The target was an acyl-CoA thioesterase domain-containing protein from Henriciella sp., possibly a single domain of it. The site lay almost entirely on β-strands and mixed hydrophobic, polar and charged side chains. The binder was an antibody Fv. All structures and binding changes were computational predictions, with no laboratory measurement.

Target sequence: MTKDAGLTDSLPDLQIKAPGDAVAKLPEGADESVLSALIIRAMQAHADSLAEARQARTVSVSLDMTGKPFAGGEVSLRSKVDRQTRTIIFMGGELCVQGDVIQKATAIFRLTEAG

Starting design: VH: QVQLQESGPGLVKPSETLSLTCTVSGGSILEFGYFWGWIRQPPGKGLEWIGSILIDLFPYYNPSLKSRVTISVDTSKNQFSLKMNSMTAADTAVYYCARIRFGFGFLSGVGFGLYIDYWGQGTLVTVSS VL: QSALTQPPSVSGAPGQRVAISCTGSSAFIGDNYSVHWYQQLPRTAPKLLIYGNDKRPSGVPDRFSGSQSGTSASLVITGLQPEDEADYFCQSEESDDLYLVFGTGTKVTVL

Here is the predicted structure of the unmutated complex.
């Protein structure tokens, strides 16, 4: 019987510095799915910070890879609210490694009442 | 290239319900970045936004029309529809379907905005007995 | 009263410059929202002419330009052509939700 480490054991910790500003350390050999998980988590945390007593539920997320190569090291995750209304947030995000933009994202969150 | 085509009756009797359908070709109604909407124009007059619907099927309606309007989507047919109850002569107009783009300022360098990048050709709906 | 007001008509001779204003309150025009413009040729559907205050879609001639300052936006046509004779509408959105608002429309006549 083998012990399997969960996929969460291989995911870097996301350190939220402020709303829309997060960092993580990327191990050597991490693939693009790790990057996608980080930017989605970062944008969700940013949207959650704006929701107050409500929930920020994902409506849509679009992820684009720039095609630039990347290696392990510190990653920077930045996000910005392009528009917030009473019911919806439009958000953009970028993941950078050593000054290079590796991944871009856009997301839409709906603000719903907590059940 | 995306094209939008309205279909439905050109004549509606007073008090009856208008039903229009917009067929989208050259692109998917599920494509990220767009809302789908209806606008009308009474003959010789200006444009009035009726409503829009987002990909998660959440509608936004003109408050002056909200009580009589329903917008819906049939993703399997790549279509969206307008239903407007209790039609009167004042509702006589050309009805347009539209693709509404939203722009992100963070990544595009353009301030956020909602604008129509494609209009249908329009269909005249006359309300008359 | 419309939330976005335009002059009912403007006119000019071929080659001249015309300007169309679009004015509203800060709820519709200001730093938070872009103004967009549509051209409607006679008996046709409107088409996008300017988006994001001052951006031209591919295929729109550079004699069309847009700007926004304060609670006012402007569409300028230089080198006026006979085919520019049309109705022009500005459009913005309401600040509280995702509602679209059109201006009252301006007829451009080429003399």
């Amino acid at each position: 019987m083998t012990k399997d480490a969960g996929l969460t054991d291989s995911l870097p910790d996301l350190q939220i510095k402020a709303p829309g500003d997060a960092v993580a350390k990327l191990p050597e050999g991490a693939d693009e799915s790790v990057l996608s998980a980080l930017i989605i988590r970062a944008m969700q945390a940013h949207a959650d910070s704006l929701a107050e007593a409500r929930q920020a539920r994902t409506v849509s997320v679009s992820l684009d890879m720039t095609g630039k190569p990347f290696a392990g090291g510190e990653v920077s995750l930045r996000s910005k609210v392009d528009r917030q209304t009473r019911t919806i947030i439009f958000m953009g995000g970028e993941l950078c490694v050593q000054g290079d933009v590796i991944q871009k994202a856009t997301a839409i969150f709906r603000l719903t009442e907590a059940g | 290239q995306v094209q939008l085509q309205e279909s439905g009756p050109g004549l509606v009797k007073p008090s009856e319900t208008l039903s229009l359908t917009c067929t989208v070709s050259g692109g998917s109604i599920l494509e990220f970045g767009y809302f789908w909407g209806w606008i009308r124009q009474p003959p010789g007059k200006g444009l009035e936004w009726i409503g829009s619907i987002l990909i998660d099927l959440f509608p936004y309606y003109n408050p002056s029309l909200k009580s009589r309007v329903t917008i819906s989507v049939d993703t399997s047919k790549n279509q969206f529809s307008l239903k407007m109850n209790s039609m009167t002569a004042a509702d006589t107009a050309v009805y347009y379907c539209a693709r509404i783009r939203f722009g992100f300022g963070f990544l595009s360098g353009v301030g956020f905005g909602l604008y129509i990048d494609y209009w249908g050709q329009g269909t005249l709906v006359t309300v008359s007995s | 009263q419309s939330a976005l007001t335009q002059p009912p008509s403007v006119s000019g001779a071929p080659g001249q410059r015309v300007a169309i204003s679009c004015t509203g309150s800060s709820a519709f025009i200001g730093d938070n929202y872009s103004v967009h413009w549509y051209q409607q040729l006679p008996r046709t559907a409107p088409k996008l002419l300017i988006y994001g205050n001052d951006k031209r879609p591919s295929g729109v001639p550079d004699r069309f330009s847009g700007s926004q300052s304060g609670t006012s936006a402007s569409l300028v046509i230089t080198g006026l052509q006979p085919e520019d004779e049309a109705d022009y509408f500005c459009q913005s959105e309401e600040s509280d939700d995702l509602y679209l608002v059109f201006g009252t429309g301006t007829k451009v006549t080429v003399l």

Numbering ran sequentially along each chain. Binder residues are marked heavy-chain or light-chain, and unmarked residues belong to the target. Each round modified the incumbent, the best design up to that point.

## Round 1

Glutamine in place of heavy-chain Phe112 increased predicted affinity and was carried forward. This CDR-H3 ring had lain against Asp82, Arg83 and Phe90, whereas glutamine made no lasting contact. Heavy-chain Phe102 also occupied this patch, so the substitution may have relieved crowding.

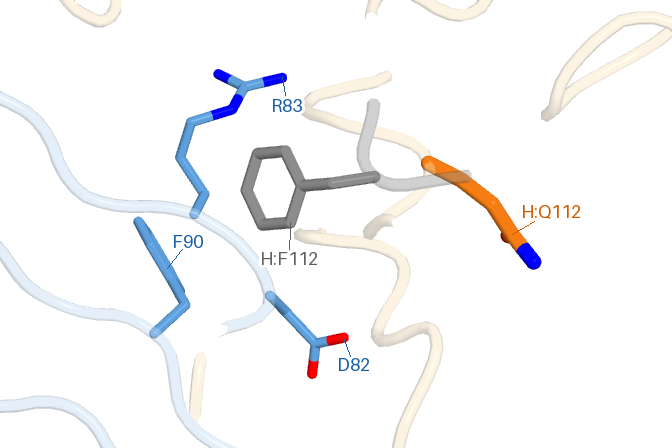
Glutamine (orange) in place of heavy-chain Phe112 (gray), with target Asp82, Arg83 and Phe90 (blue). Each close-up shows one of several predicted models, with close polar atoms joined by dashes; the text counts only contacts that most of the models share.

## Round 2

With glutamate in place of heavy-chain Leu107, predicted affinity fell sharply. The CDR-H3 leucine had rested on Arg78, Ser79, Lys80 and Glu94, and the variant could not be reliably positioned. Despite the basic neighbours, a carboxylate may have been costly to bury near Glu94.

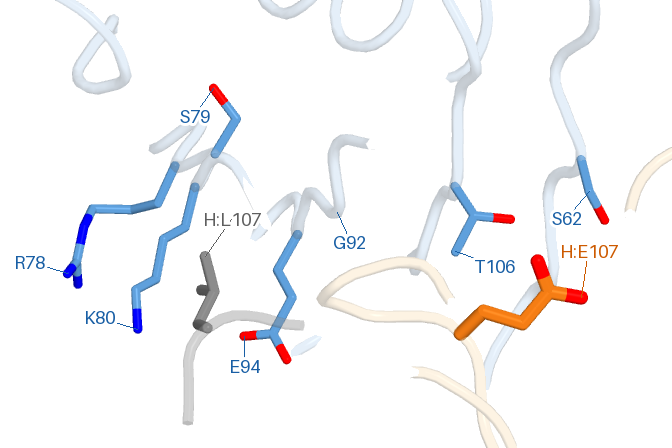
Glutamate in place of heavy-chain Leu107, overlaid on the earlier pose near Arg78, Lys80 and Glu94.

## Round 3

Leucine in place of heavy-chain Phe32 and threonine in place of heavy-chain Gly109 greatly decreased predicted affinity. The CDR-H1 phenylalanine had covered Ser60 through Ser62 and Thr106 through Ile108, while the CDR-H3 glycine backbone had hydrogen-bonded to Lys80. No dependable binding mode remained, leaving the cause unresolved.

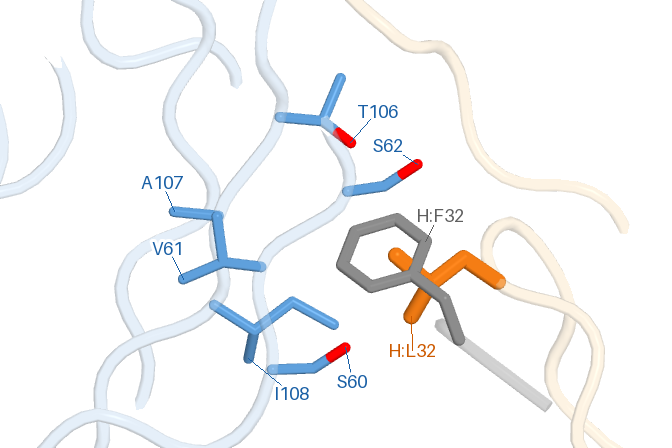
Leucine in place of heavy-chain Phe32, near Ser60, Ser62, Thr106 and Ile108.

## Round 4

Tyrosine in place of heavy-chain Val110, glutamine in place of light-chain Glu93 and tryptophan in place of light-chain Asp96 produced a large decrease in predicted affinity. The pose became uncertain. The glutamate had formed a salt bridge with Arg83, and the other positions had made little or no contact. Lost charge or added bulk could have been responsible.

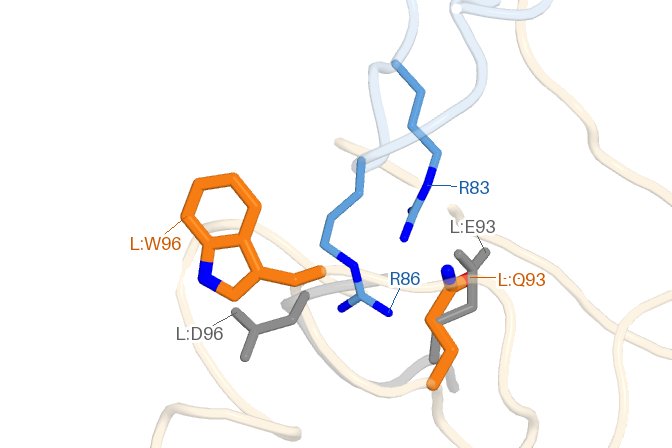
Tryptophan in place of light-chain Asp96 and glutamine in place of light-chain Glu93, near Arg83 and Arg86.

## Round 5

Methionine in place of heavy-chain Phe106, isoleucine in place of heavy-chain Leu107 and leucine in place of heavy-chain Gly111 lowered predicted affinity. Methionine met Lys104, giving up the phenylalanine's Thr106 contact and backbone hydrogen bond to Asp82. Isoleucine stayed near Arg78 and Glu94, and the new leucine reached Arg83, apparently without compensating.

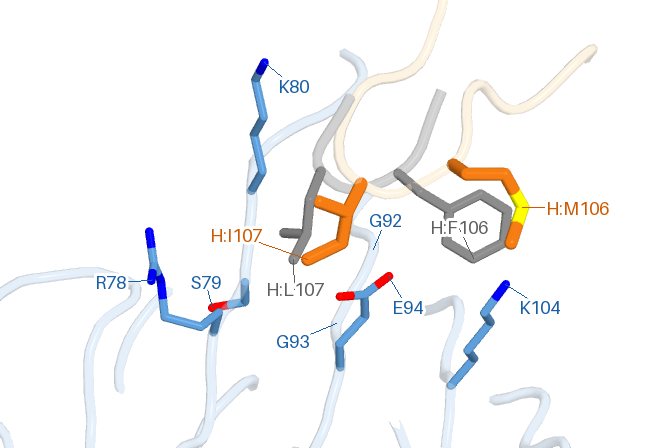
Isoleucine in place of heavy-chain Leu107 and methionine in place of heavy-chain Phe106, near Arg78, Glu94 and Lys104.

## Round 6

Alanine in place of heavy-chain Gly109 and glutamate in place of light-chain Leu98 decreased predicted affinity steeply. Alanine kept the backbone hydrogen bond to Lys80. The CDR-L3 leucine had touched Thr85, Ile88 and Phe90; glutamate hydrogen-bonded to Thr85 and Thr87 but left Phe90. Heavy-chain Asp56 also lost its salt bridges to Arg57 and Arg110, suggesting a wider shift.

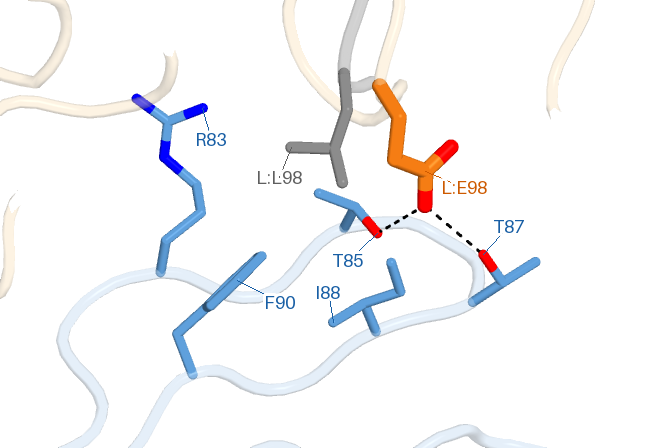
Glutamate in place of light-chain Leu98, near Thr85, Thr87, Ile88 and Phe90.

## Round 7

Phenylalanine in place of heavy-chain Ile55 reduced predicted affinity. The ring sat against Val59 and Ser60, which the CDR-H2 isoleucine had only grazed, while light-chain Asp97 lost a hydrogen bond to Thr85. The added bulk may have displaced the binder.

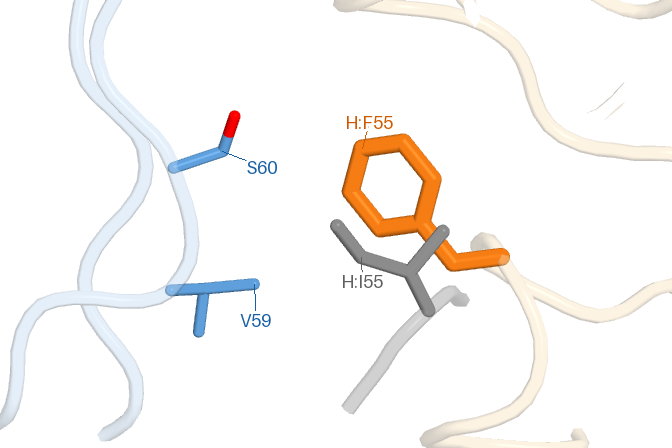
Phenylalanine in place of heavy-chain Ile55, beside Val59 and Ser60.

## Round 8

Valine in place of heavy-chain Phe102 and phenylalanine in place of heavy-chain Gln112 raised predicted affinity, and this design became the incumbent. Valine retained only the Phe90 contact, while the restored ring took over Asp82 and Arg83 and also met Phe90. The design now differed from the start only by valine, supporting the inference that this patch suited one ring better than two.

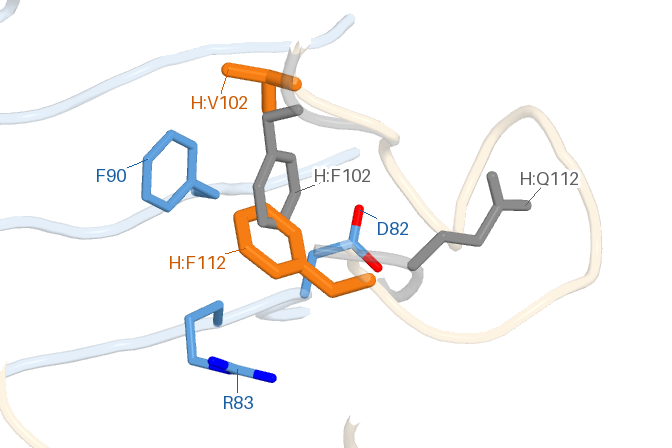
Valine in place of heavy-chain Phe102 and phenylalanine in place of heavy-chain Gln112, near Asp82, Arg83 and Phe90.

## Round 9

With tryptophan in place of heavy-chain Leu54, tyrosine in place of heavy-chain Phe106 and serine in place of light-chain Asp96, predicted affinity dropped markedly. Tryptophan kept Val59 and added Ile108. Tyrosine preserved the backbone bond to Asp82 but traded Gly93 and Glu94 for Thr106, and serine remained peripheral. These modest changes did not explain so large a decrease.

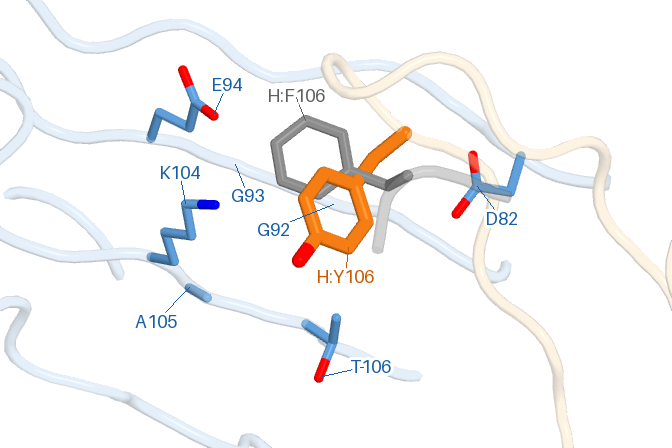
Tyrosine in place of heavy-chain Phe106, near Asp82, Gly92, Glu94 and Thr106.

## Round 10

Valine in place of heavy-chain Phe32 and arginine in place of light-chain Leu98 sharply decreased predicted affinity. Valine merely brushed Ser60, vacating the surface extending to Thr106 and Ile108, and arginine abandoned Thr85, Ile88 and Phe90. Either loss of nonpolar packing could have contributed.

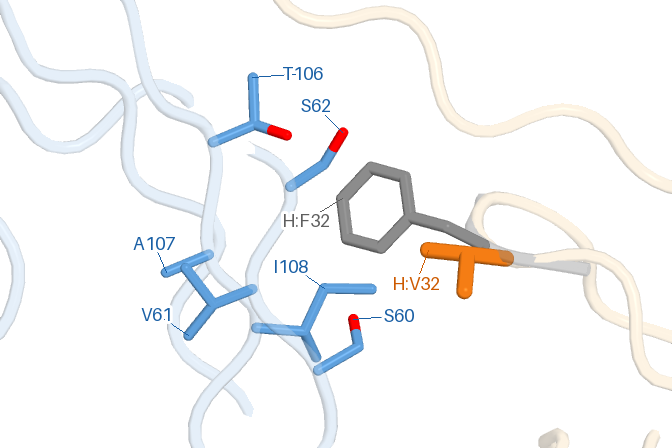
Valine in place of heavy-chain Phe32, near Ser60, Ser62, Thr106 and Ile108.

## Round 11

Asparagine in place of heavy-chain Phe35, glutamine in place of heavy-chain Asp56 and tryptophan in place of light-chain Asn32 caused a steep fall in predicted affinity. The original residues had respectively contacted Phe90, formed a salt bridge with Arg110 beside Val59, and skimmed Arg83. The variant had no trustworthy pose, so their effects could not be separated.

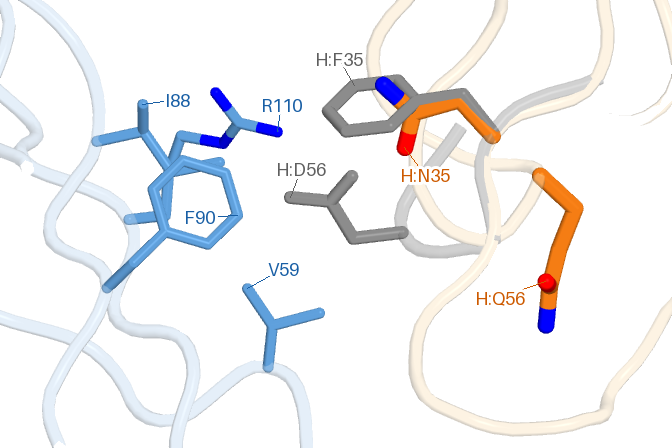
Glutamine in place of heavy-chain Asp56 and asparagine in place of heavy-chain Phe35, overlaid on the earlier pose near Val59, Phe90 and Arg110.

## Round 12

Phenylalanine in place of heavy-chain Ile55, now on the round 8 incumbent, decreased predicted affinity. The ring engaged Val59 more fully than isoleucine had. As in round 7, extra contact brought no benefit, though the contacts offered no clear reason.

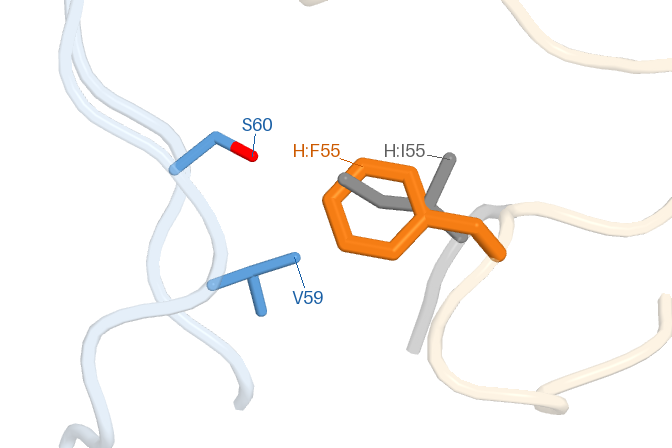
Phenylalanine in place of heavy-chain Ile55, near Val59 and Ser60.

## Round 13

Serine in place of heavy-chain Phe35 and isoleucine in place of heavy-chain Leu107 left predicted affinity far lower. Serine lost the aromatic contact with Phe90. Isoleucine moved from Thr106 to Gly92, Gly93 and Glu94, while heavy-chain Phe106 withdrew from the latter two. Both the missing ring and the rearranged loop were plausible causes.

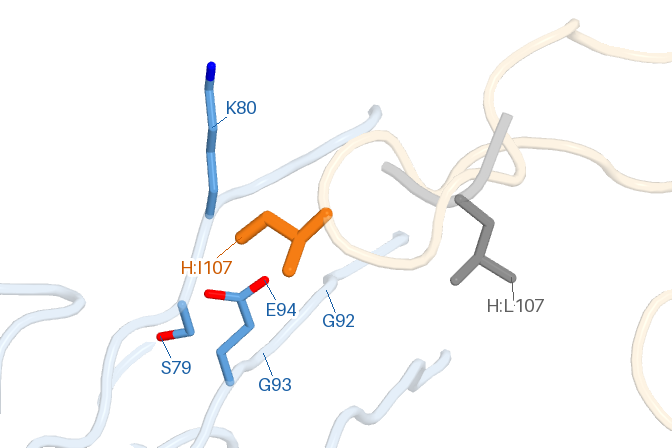
Isoleucine in place of heavy-chain Leu107, with the old binder overlaid on the new pose near Gly92, Gly93 and Glu94.

## Round 14

Predicted affinity decreased with glutamine in place of heavy-chain Leu54. The CDR-H2 leucine had leaned on Val59, whereas glutamine contacted Ile108 instead. A polar amide probably suited these aliphatic neighbours poorly.

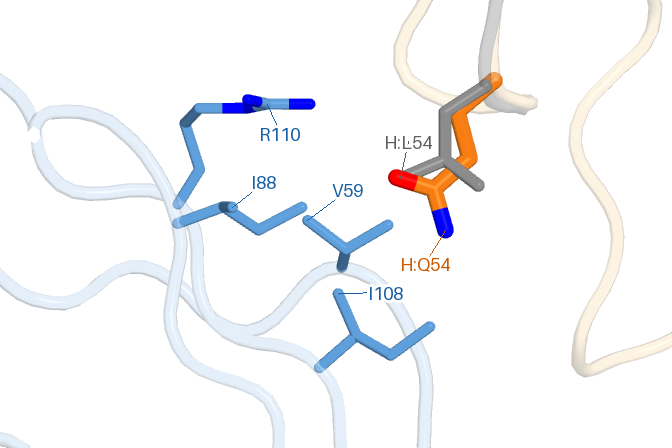
Glutamine in place of heavy-chain Leu54, near Val59 and Ile108.

## Round 15

Proline in place of heavy-chain Gly105, aspartate in place of light-chain Glu94 and isoleucine in place of light-chain Leu100 left predicted affinity essentially unchanged, and the incumbent was retained. Proline, lacking an amide hydrogen, rested against Asp82 where the glycine backbone had hydrogen-bonded. Aspartate gained a backbone bond to Arg83, and isoleucine, like leucine, made no steady contact.

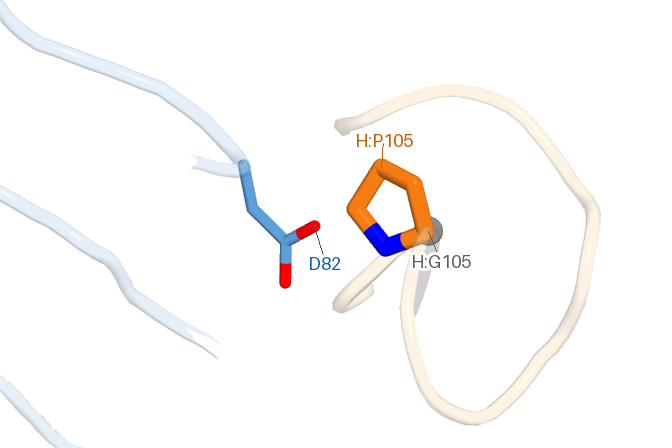
Proline in place of heavy-chain Gly105, beside Asp82.

## Round 16

Proline in place of heavy-chain Gly105, proline in place of heavy-chain Gly111 and asparagine in place of light-chain Tyr33 increased predicted affinity, and all were kept. The first proline again lay against Asp82, while the second remained clear of the target. Asparagine gave up the tyrosine's Arg83 contact, and light-chain Glu93 lost its salt bridge there. The prolines may have stiffened CDR-H3 favorably, but no substitution was isolated.

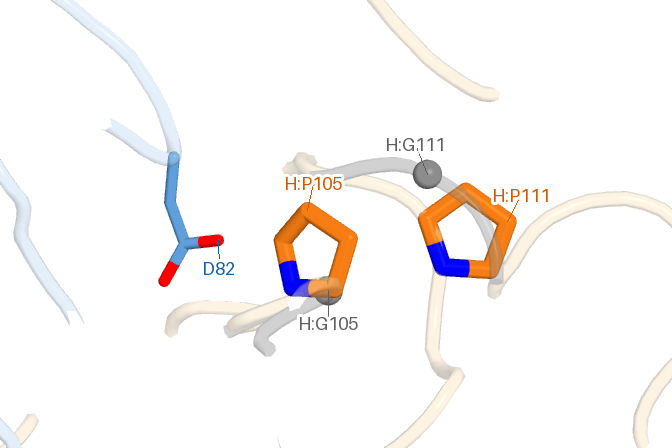
Prolines in place of heavy-chain Gly105 and heavy-chain Gly111, with Asp82.

## Resulting design and site preferences

The round 16 design was the best overall, with a confidently modelled interface and far higher predicted affinity than the start. It carried heavy-chain Val102, Pro105 and Pro111 and light-chain Asn33.

Final sequence: VH: QVQLQESGPGLVKPSETLSLTCTVSGGSILEFGYFWGWIRQPPGKGLEWIGSILIDLFPYYNPSLKSRVTISVDTSKNQFSLKMNSMTAADTAVYYCARIRVGFPFLSGVPFGLYIDYWGQGTLVTVSS VL: QSALTQPPSVSGAPGQRVAISCTGSSAFIGDNNSVHWYQQLPRTAPKLLIYGNDKRPSGVPDRFSGSQSGTSASLVITGLQPEDEADYFCQSEESDDLYLVFGTGTKVTVL

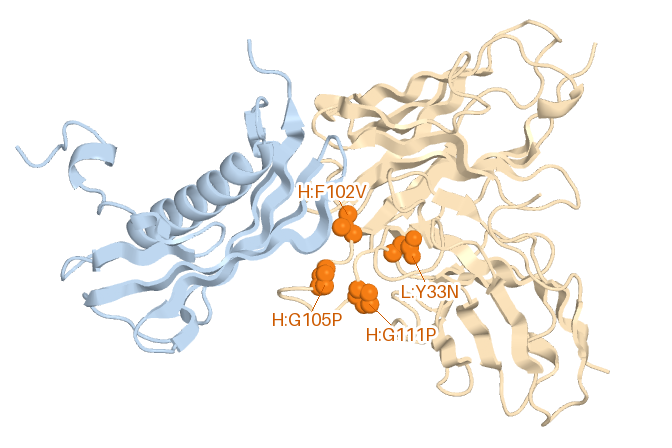
The final complex, with the target pale blue, the binder pale orange and side chains differing from the start as orange spheres.

The predictions favored nonpolar coverage of the strands. Heavy-chain Phe32 spanned Ser60 to Ser62 and Thr106 to Ile108, while heavy-chain Phe35, Phe104 and Phe112 and light-chain Leu98 surrounded Phe90. Heavy-chain Phe106 and Leu107 covered the Gly92 to Glu94 region. Polar anchoring came from heavy-chain Asp56 pairing with Arg57 and Arg110, heavy-chain Tyr60 hydrogen-bonding to Arg110, and backbone bonds to Asp82 and Arg83. Evidence for many of these positions came only from contacts or combined substitutions.

The clearest preferences were for valine at heavy-chain 102 alongside phenylalanine at heavy-chain 112, and for leucine at heavy-chain 54 and 107. Prolines at heavy-chain 105 and 111 were accommodated. The predictions argued against glutamate at heavy-chain 107, glutamine at heavy-chain 54 and phenylalanine at heavy-chain 55 and, less directly, against shrinking heavy-chain Phe32 or Phe35 or placing a charge at light-chain 98.